Recognition of the McjB C-terminal domain by a minibinder

A tyrosine on a target helix marks this site, where three binder side chains meet it. The target is the bacterial microcin J25-processing protein McjB C-terminal domain-containing protein, and the binder has 66 residues. All structures and binding effects here come from computation, not experiment.

Target sequence: MGNLQELVLNFRRVMERLNPSDFVGTSLSVSKFPSACCDDASQILAAYLTDNGFSGAALIRGEYGGKSEELHSHVWLDLDGFKIDVTADQFNKRGYDNPSVIIAQENEFLETFETTNDGIADFRIHLKDYSDPGLESDFESCYKVVLSHLSAQA

Starting binder: GLVEPSPKVAKYWKNHIFRQRHRYPRDPARVEIEQNDDYVLLRLFVGPRLYEILQFRDGDSELINP

Predicted complex (target, then binder):
Amino acid sequence: MGNLQELVLNFRRVMERLNPSDFVGTSLSVSKFPSACCDDASQILAAYLTDNGFSGAALIRGEYGGKSEELHSHVWLDLDGFKIDVTADQFNKRGYDNPSVIIAQENEFLETFETTNDGIADFRIHLKDYSDPGLESDFESCYKVVLSHLSAQA
Amino acid sequence: GLVEPSPKVAKYWKNHIFRQRHRYPRDPARVEIEQNDDYVLLRLFVGPRLYEILQFRDGDSELINP
Repeated sequence: MGNLQELVLNFRRVMERLNPSDFVGTSLSVSKFPSACCDDASQILAAYLTDNGFSGAALIRGEYGGKSEELHSHVWLDLDGFKIDVTADQFNKRGYDNPSVIIAQENEFLETFETTNDGIADFRIHLKDYSDPGLESDFESCYKVVLSHLSAQA
Repeated sequence: GLVEPSPKVAKYWKNHIFRQRHRYPRDPARVEIEQNDDYVLLRLFVGPRLYEILQFRDGDSELINP
């Protein structure tokens, strides 16, 4: 928990400093984190967690969430029963009060969604079914950018 | 005139449609276009569900999580 929390917080800090111009592919290259990038950011976070000893995070797709089912879709991670979300505060402009990072077994906001488990979230595994090397390469490029900034924190 | 998407925006949007069609093969993804003098909106639907909006306005593009 403590080491996991540190990893997720560091990832979030790096993502906050990066801009679309720092990326060449994925939603991160066209939207300023944390807006409209929950799916791609979650898959990259899952790769980072795997490389640091926390493997097996599931990609959770939520639908029809919010107070009146008005939030059409959202994506986050489940790791060993913990919900991990680094983009929930994108909804604060719509009247919510989410923290920048959620790490919790229970969370009232995320529990408003109807969920589907979309398998292992690490993009290196998740994207294999798509059989698209260009898509894989785009995610790898994004991950390398994020890793270079995480290393610079040392 | 109309804003032409940058190559990276076009690539992302094409890949996004491909990913939704792969994920939901029984509810084919479709795009509805709304255009006026001020903007162009591309709305990506899967069945009745709106997944994402790509907006072009004043030479800029923006992804909106609806």

The binder lays a helix across that tyrosine, the target's Tyr130, while a strand and its tail reach neighbouring surfaces. Mutations are always in the binder. Each design modifies the running best, initially the starting binder, and is compared with it.

1. His16 to Phe and Ile64 to Glu replace residues without steady contacts, while Pro66 to Phe replaces one hydrogen-bonded to the backbones of target His72 and Arg94. A large loss is predicted. Glu64 forms a salt bridge with target Arg94, and Phe66 trades the Arg94 backbone bond for one to target Ser73. These contacts do not explain the loss.

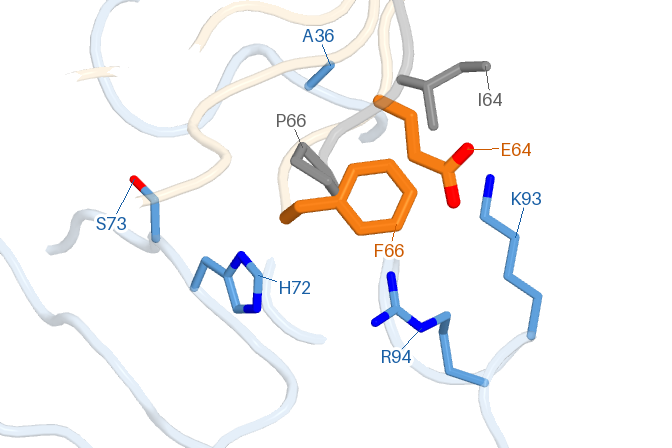
Pro66 to Phe and Ile64 to Glu near target His72, Ser73 and Arg94, with old side chains gray, new ones orange and target residues blue. The close-ups each come from a single predicted structure, whose polar contacts are dashed; the discussion ignores those that don't recur across predictions.

2. Tyr12 to Lys replaces a helix residue whose ring rests on target Thr26, Ser27 and Val30. The mutation is predicted to be strongly deleterious, and no reliable binding arrangement emerges. A flexible, charged chain probably covers this uncharged patch poorly.

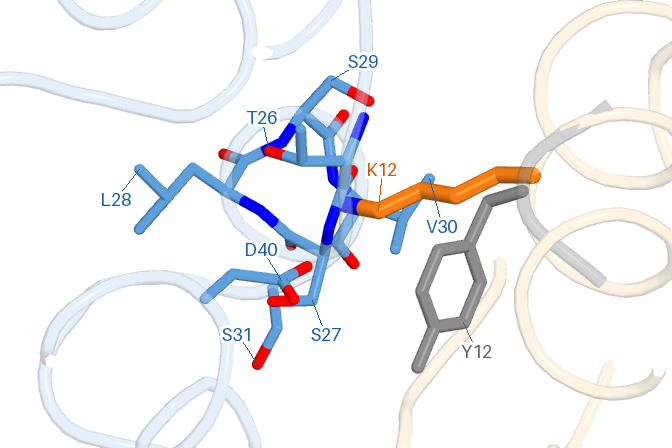
Tyr12 to Lys, overlaid on the earlier pose, near target Thr26, Ser27 and Val30.

3. Lys8 to Pro, Tyr12 to Asn and Ile64 to Thr come together. Lys8 hydrogen-bonds to the backbone of target Pro20, Tyr12 covers its patch, and Ile64 has no steady partner. The predicted loss is large, with the binder's placement uncertain. Losing the ring could suffice, though proline may also disturb the helix.

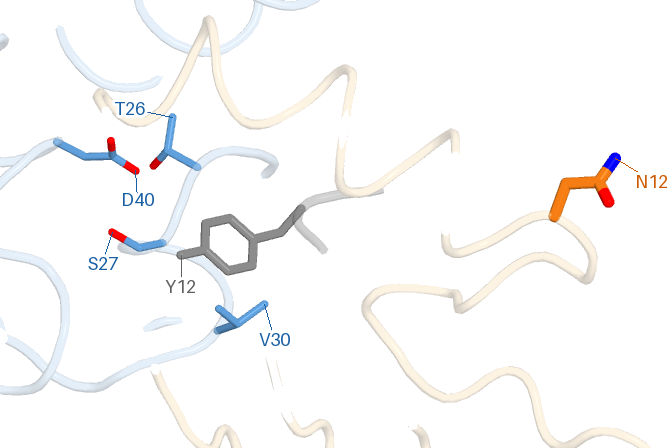
Tyr12 to Asn, overlaid on the earlier pose, near target Thr26, Ser27 and Val30.

4. Phe18 to His alters a helix residue lying against target Tyr130 and Asp132. This is predicted to be neutral and is not retained. Histidine only grazes both partners, while binder Arg49 and Tyr51 gain hydrogen bonds. Either the original packing contributes little or those bonds compensate.

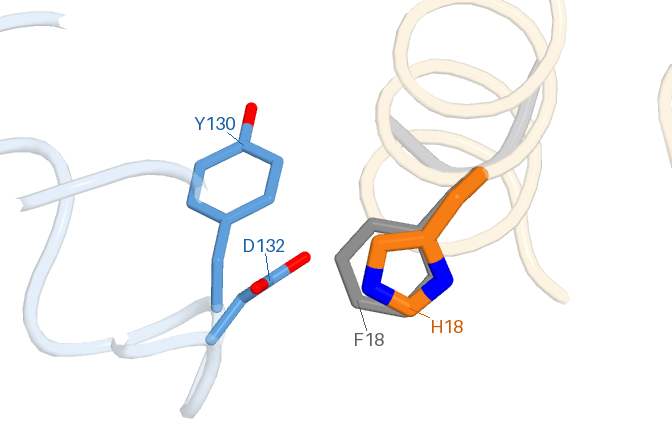
Phe18 to His beside target Tyr130 and Asp132.

5. Tyr12 to Glu puts an acid where the ring meets target Thr26, Ser27 and Val30. The result is a large predicted loss, without a dependable pose. Since lysine fares similarly, lost ring packing is a likelier cause than the sign of the charge.

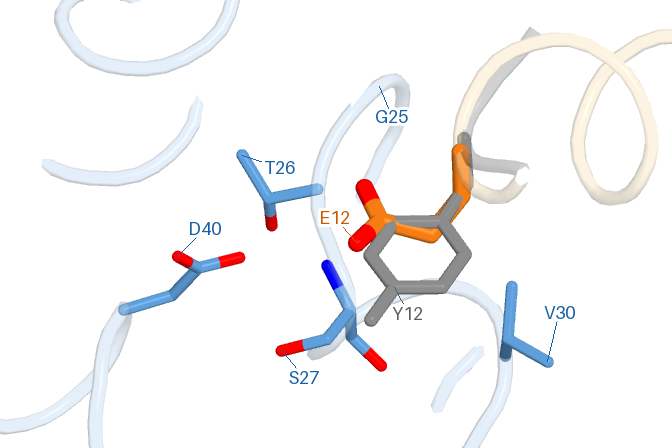
Tyr12 to Glu near target Thr26, Ser27 and Val30.

6. Tyr12 to Phe removes the hydroxyl from that same ring. The mutation is predicted to be neutral, and the running best keeps tyrosine. Phenylalanine touches the same target residues, suggesting that the ring does the work and the hydroxyl is dispensable.

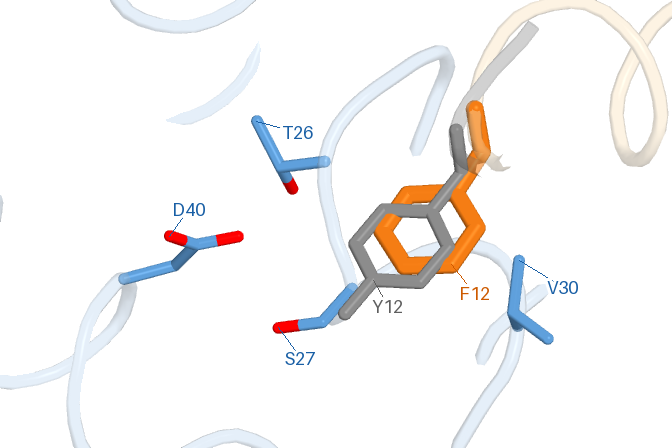
Tyr12 to Phe beside target Thr26, Ser27 and Val30.

7. Arg23 to Ile and Arg49 to Gln remove charges paired with target Asp39 and Glu63, respectively, while Glu52 to Asp shortens a strand residue that brushes target Ala36. The combination is predicted to be strongly deleterious. No credible pose results, plausibly because the salt bridges are gone, though no mutation is isolated.

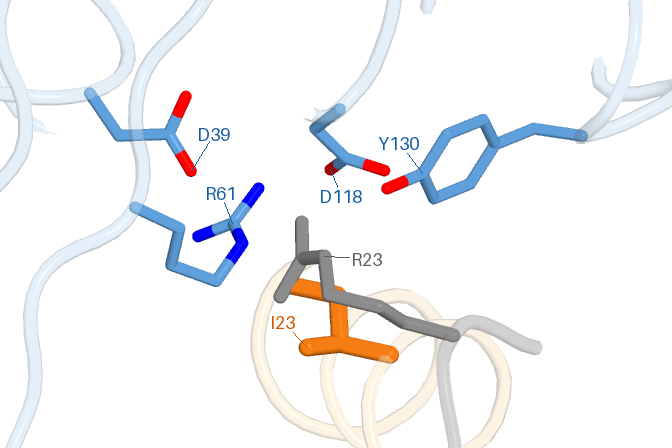
Arg23 to Ile near target Asp39, Arg61 and Asp118.

8. Lys8 to Tyr, Tyr12 to Arg and Phe18 to Trp change the helix residues facing target Pro20, Val30 and Tyr130, respectively. A large predicted loss follows, and the binder finds no convincing position. Charge at position 12 is again a suspect, although the bulky new rings may contribute.

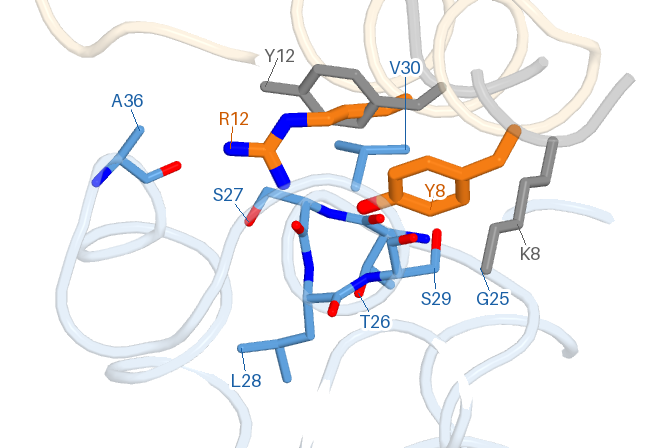
Tyr12 to Arg and Lys8 to Tyr, overlaid on the earlier pose, near target Thr26, Ser27, Ser29 and Val30.

9. His22 to Asn removes a ring resting on target Tyr130. Asn65 to Gln and Pro66 to Gln alter the tail, which hydrogen-bonds to target Gln90, Arg94 and His72. Together they are predicted to be strongly deleterious, leaving the pose unresolved. Lost ring packing or a looser tail could be responsible.

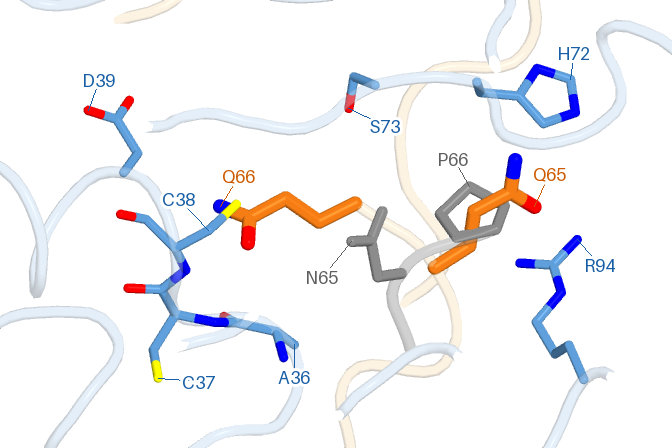
Pro66 to Gln and Asn65 to Gln, overlaid on the earlier pose, near target Ala36, His72 and Arg94.

10. Ser6 to Asn changes a loop residue without steady contacts, Phe18 to Val shrinks a partner of target Tyr130, and Pro66 to Phe alters the end bonded to target His72 and Arg94. The predicted loss is large. Val18 no longer reaches Tyr130, and Phe66 touches His72 without the backbone bonds. Either change could matter.

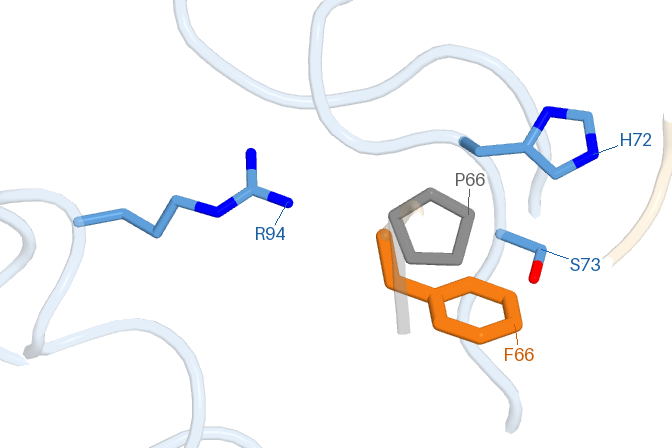
Pro66 to Phe near target His72, Ser73 and Arg94.

11. Lys8 to Arg changes the residue touching target Pro20 and Ser29. His16 to Phe, Pro48 to Glu and Ser61 to Val replace residues without steady contacts. The set is predicted to be beneficial and becomes the running best. Arg8 lies against target Ser21 and Ser29 and hydrogen-bonds to the backbone of target Phe23, while Val61 meets target Val30. Arginine's broad hydrogen-bonding group and the added nonpolar contact may both help, but neither is tested alone.

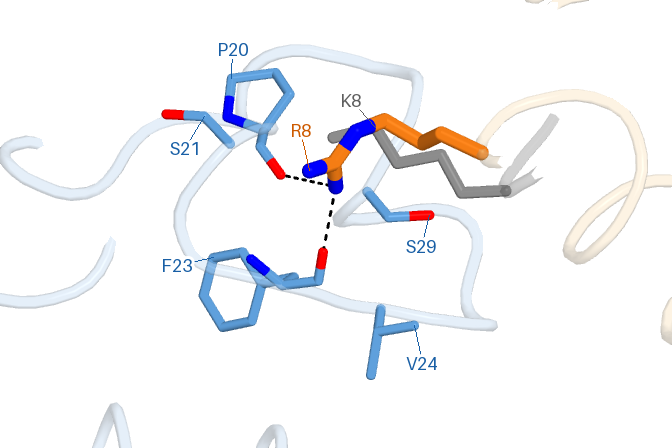
Lys8 to Arg near target Pro20, Ser21, Phe23 and Ser29.

12. Leu2 to Pro and Ile64 to Glu change loop residues with no steady partners, while Asn65 to Gly removes a residue now hydrogen-bonded to target Ser73. A gain is predicted, and all three carry forward. None of the new residues holds a steady contact, and binder Pro66 loses its backbone bond to target His72, so contacts leave the gain unexplained.

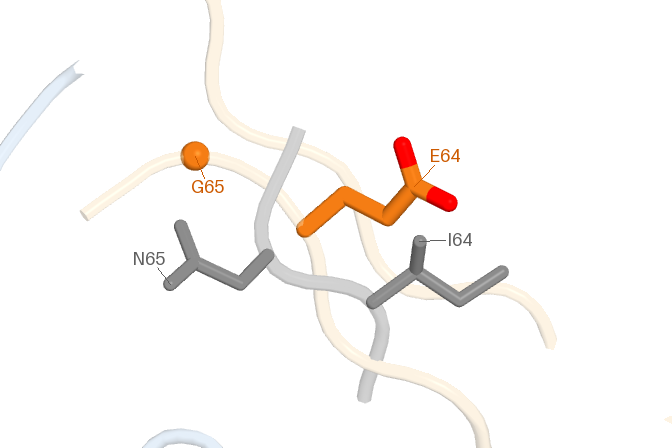
Asn65 to Gly and Ile64 to Glu, with the old binder overlaid on the new pose and no target residue close enough to draw.

13. Lys11 to Arg, Arg19 to Tyr and Arg23 to Lys all alter the helix. Lys11 pairs with target Asp138, and Arg23 lies against target Arg61. Arg19 bridges target Asp39 and Asp40 while touching target Tyr130, Leu135 and Phe139. The prediction is strongly deleterious, with no trustworthy pose. Arg19 to Tyr is the likeliest cause, being the only mutation that removes a charge, but it is not isolated.

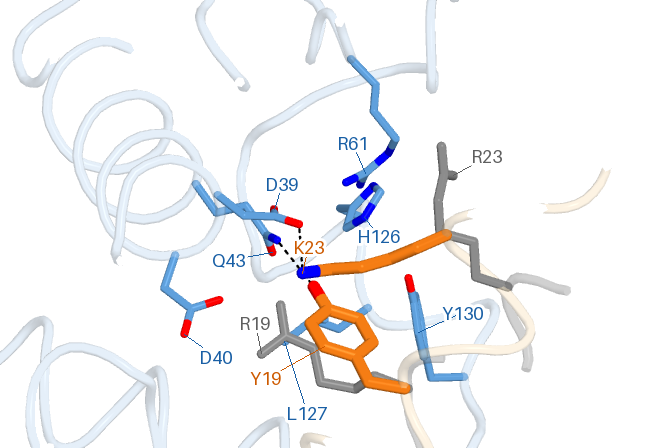
Arg19 to Tyr and Arg23 to Lys near target Asp39, Asp40, Arg61 and Tyr130.

14. Phe56 to Tyr adds a hydroxyl to a strand residue without steady target contact. It is predicted to be beneficial and joins the running best. Tyr56 also lacks a partner, but binder Glu64 now forms a salt bridge with target Arg94. The effect is probably indirect.

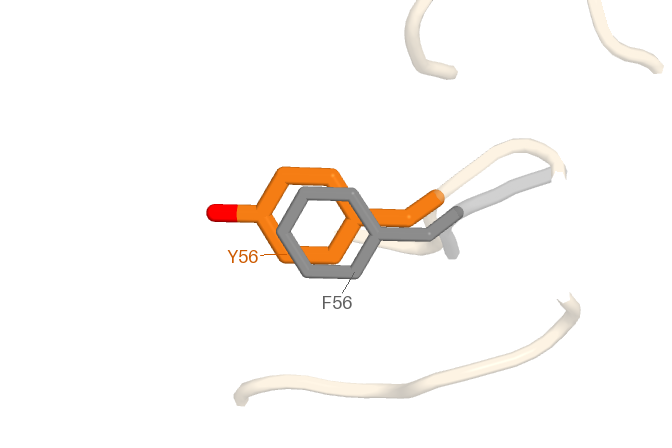
Phe56 to Tyr, with no target residue close enough to draw.

15. Arg8 to Met replaces a residue now hydrogen-bonded to the backbones of target Pro20, Phe23 and Ser29. Arg49 to Tyr and Glu64 to Asp change the salt-bridge partners of target Glu63 and Arg94. A loss is predicted. Met8 merely touches Ser29, Tyr49 hydrogen-bonds to Glu63, and Asp64 has no steady partner. The weakened polar network probably accounts for it.

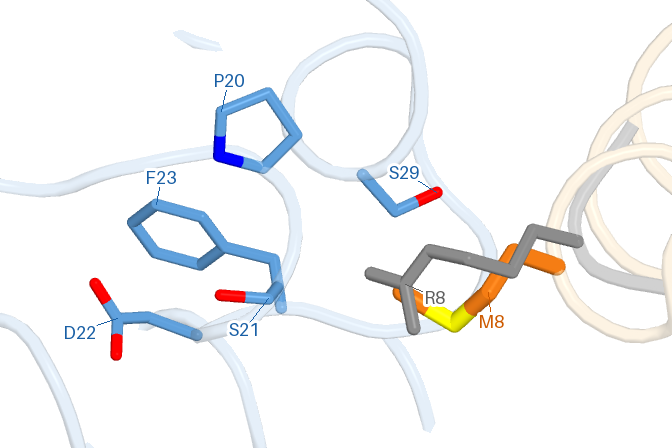
Arg8 to Met near target Pro20, Phe23 and Ser29.

16. Tyr12 to Ile removes the ring over target Thr26, Ser27 and Val30. Arg23 to His replaces the partner of target Asp39 and Asp118, and Pro66 to Phe changes a residue now touching Asp39. The predicted loss is large. Ile12 exchanges target Ser27 for Gly25, His23 hydrogen-bonds to target Arg61 but loses the salt bridges, and Phe66 meets target Ala36. Poorer ring coverage and charge pairing may both contribute.

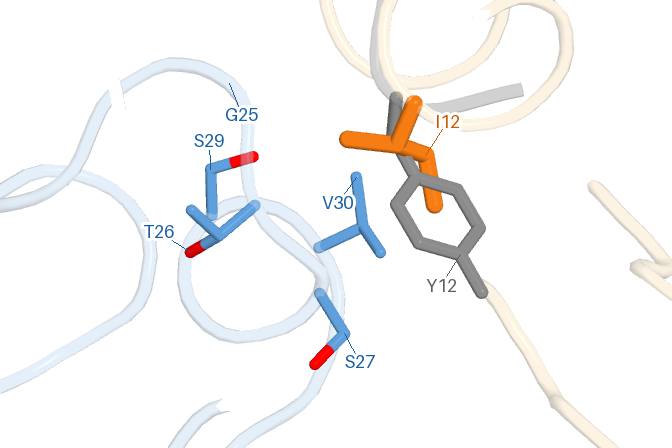
Tyr12 to Ile near target Gly25, Thr26, Ser27 and Val30.

Design 14 is the best overall, with a large predicted gain over the start and a confidently modelled interface. It carries Pro2, Arg8, Phe16, Glu48, Tyr56, Val61, Glu64 and Gly65.

Final binder: GPVEPSPRVAKYWKNFIFRQRHRYPRDPARVEIEQNDDYVLLRLFVGERLYEILQYRDGDVELEGP

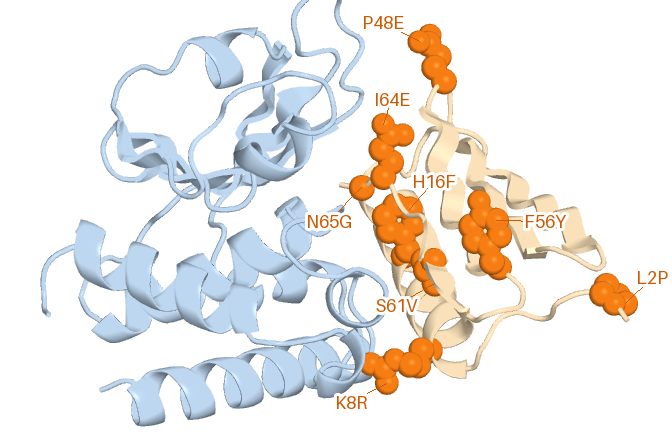
The final complex, with the target pale blue, the binder pale orange and side chains that differ from the start as orange spheres.

The predictions favor an interface carried by the binder's helix. The firmest preference is for tyrosine or phenylalanine at position 12, over target Thr26, Ser27 and Val30; either lysine or glutamate alone brings a large predicted loss. Binder Phe18 and His22 lie against target Tyr130, with histidine also tolerated at 18.

Less certainly, because mutations are combined, the predictions favor binder Arg8 against the target backbone, Arg19 and Arg23 facing the acidic cluster around target Asp39, and Arg49 opposite target Glu63. Binder Lys11 pairs with target Asp138, and binder Glu64 with target Arg94. They argue for keeping these charges, avoiding charge at position 12 and treating Phe66 cautiously, since it appears only in combinations with large predicted losses.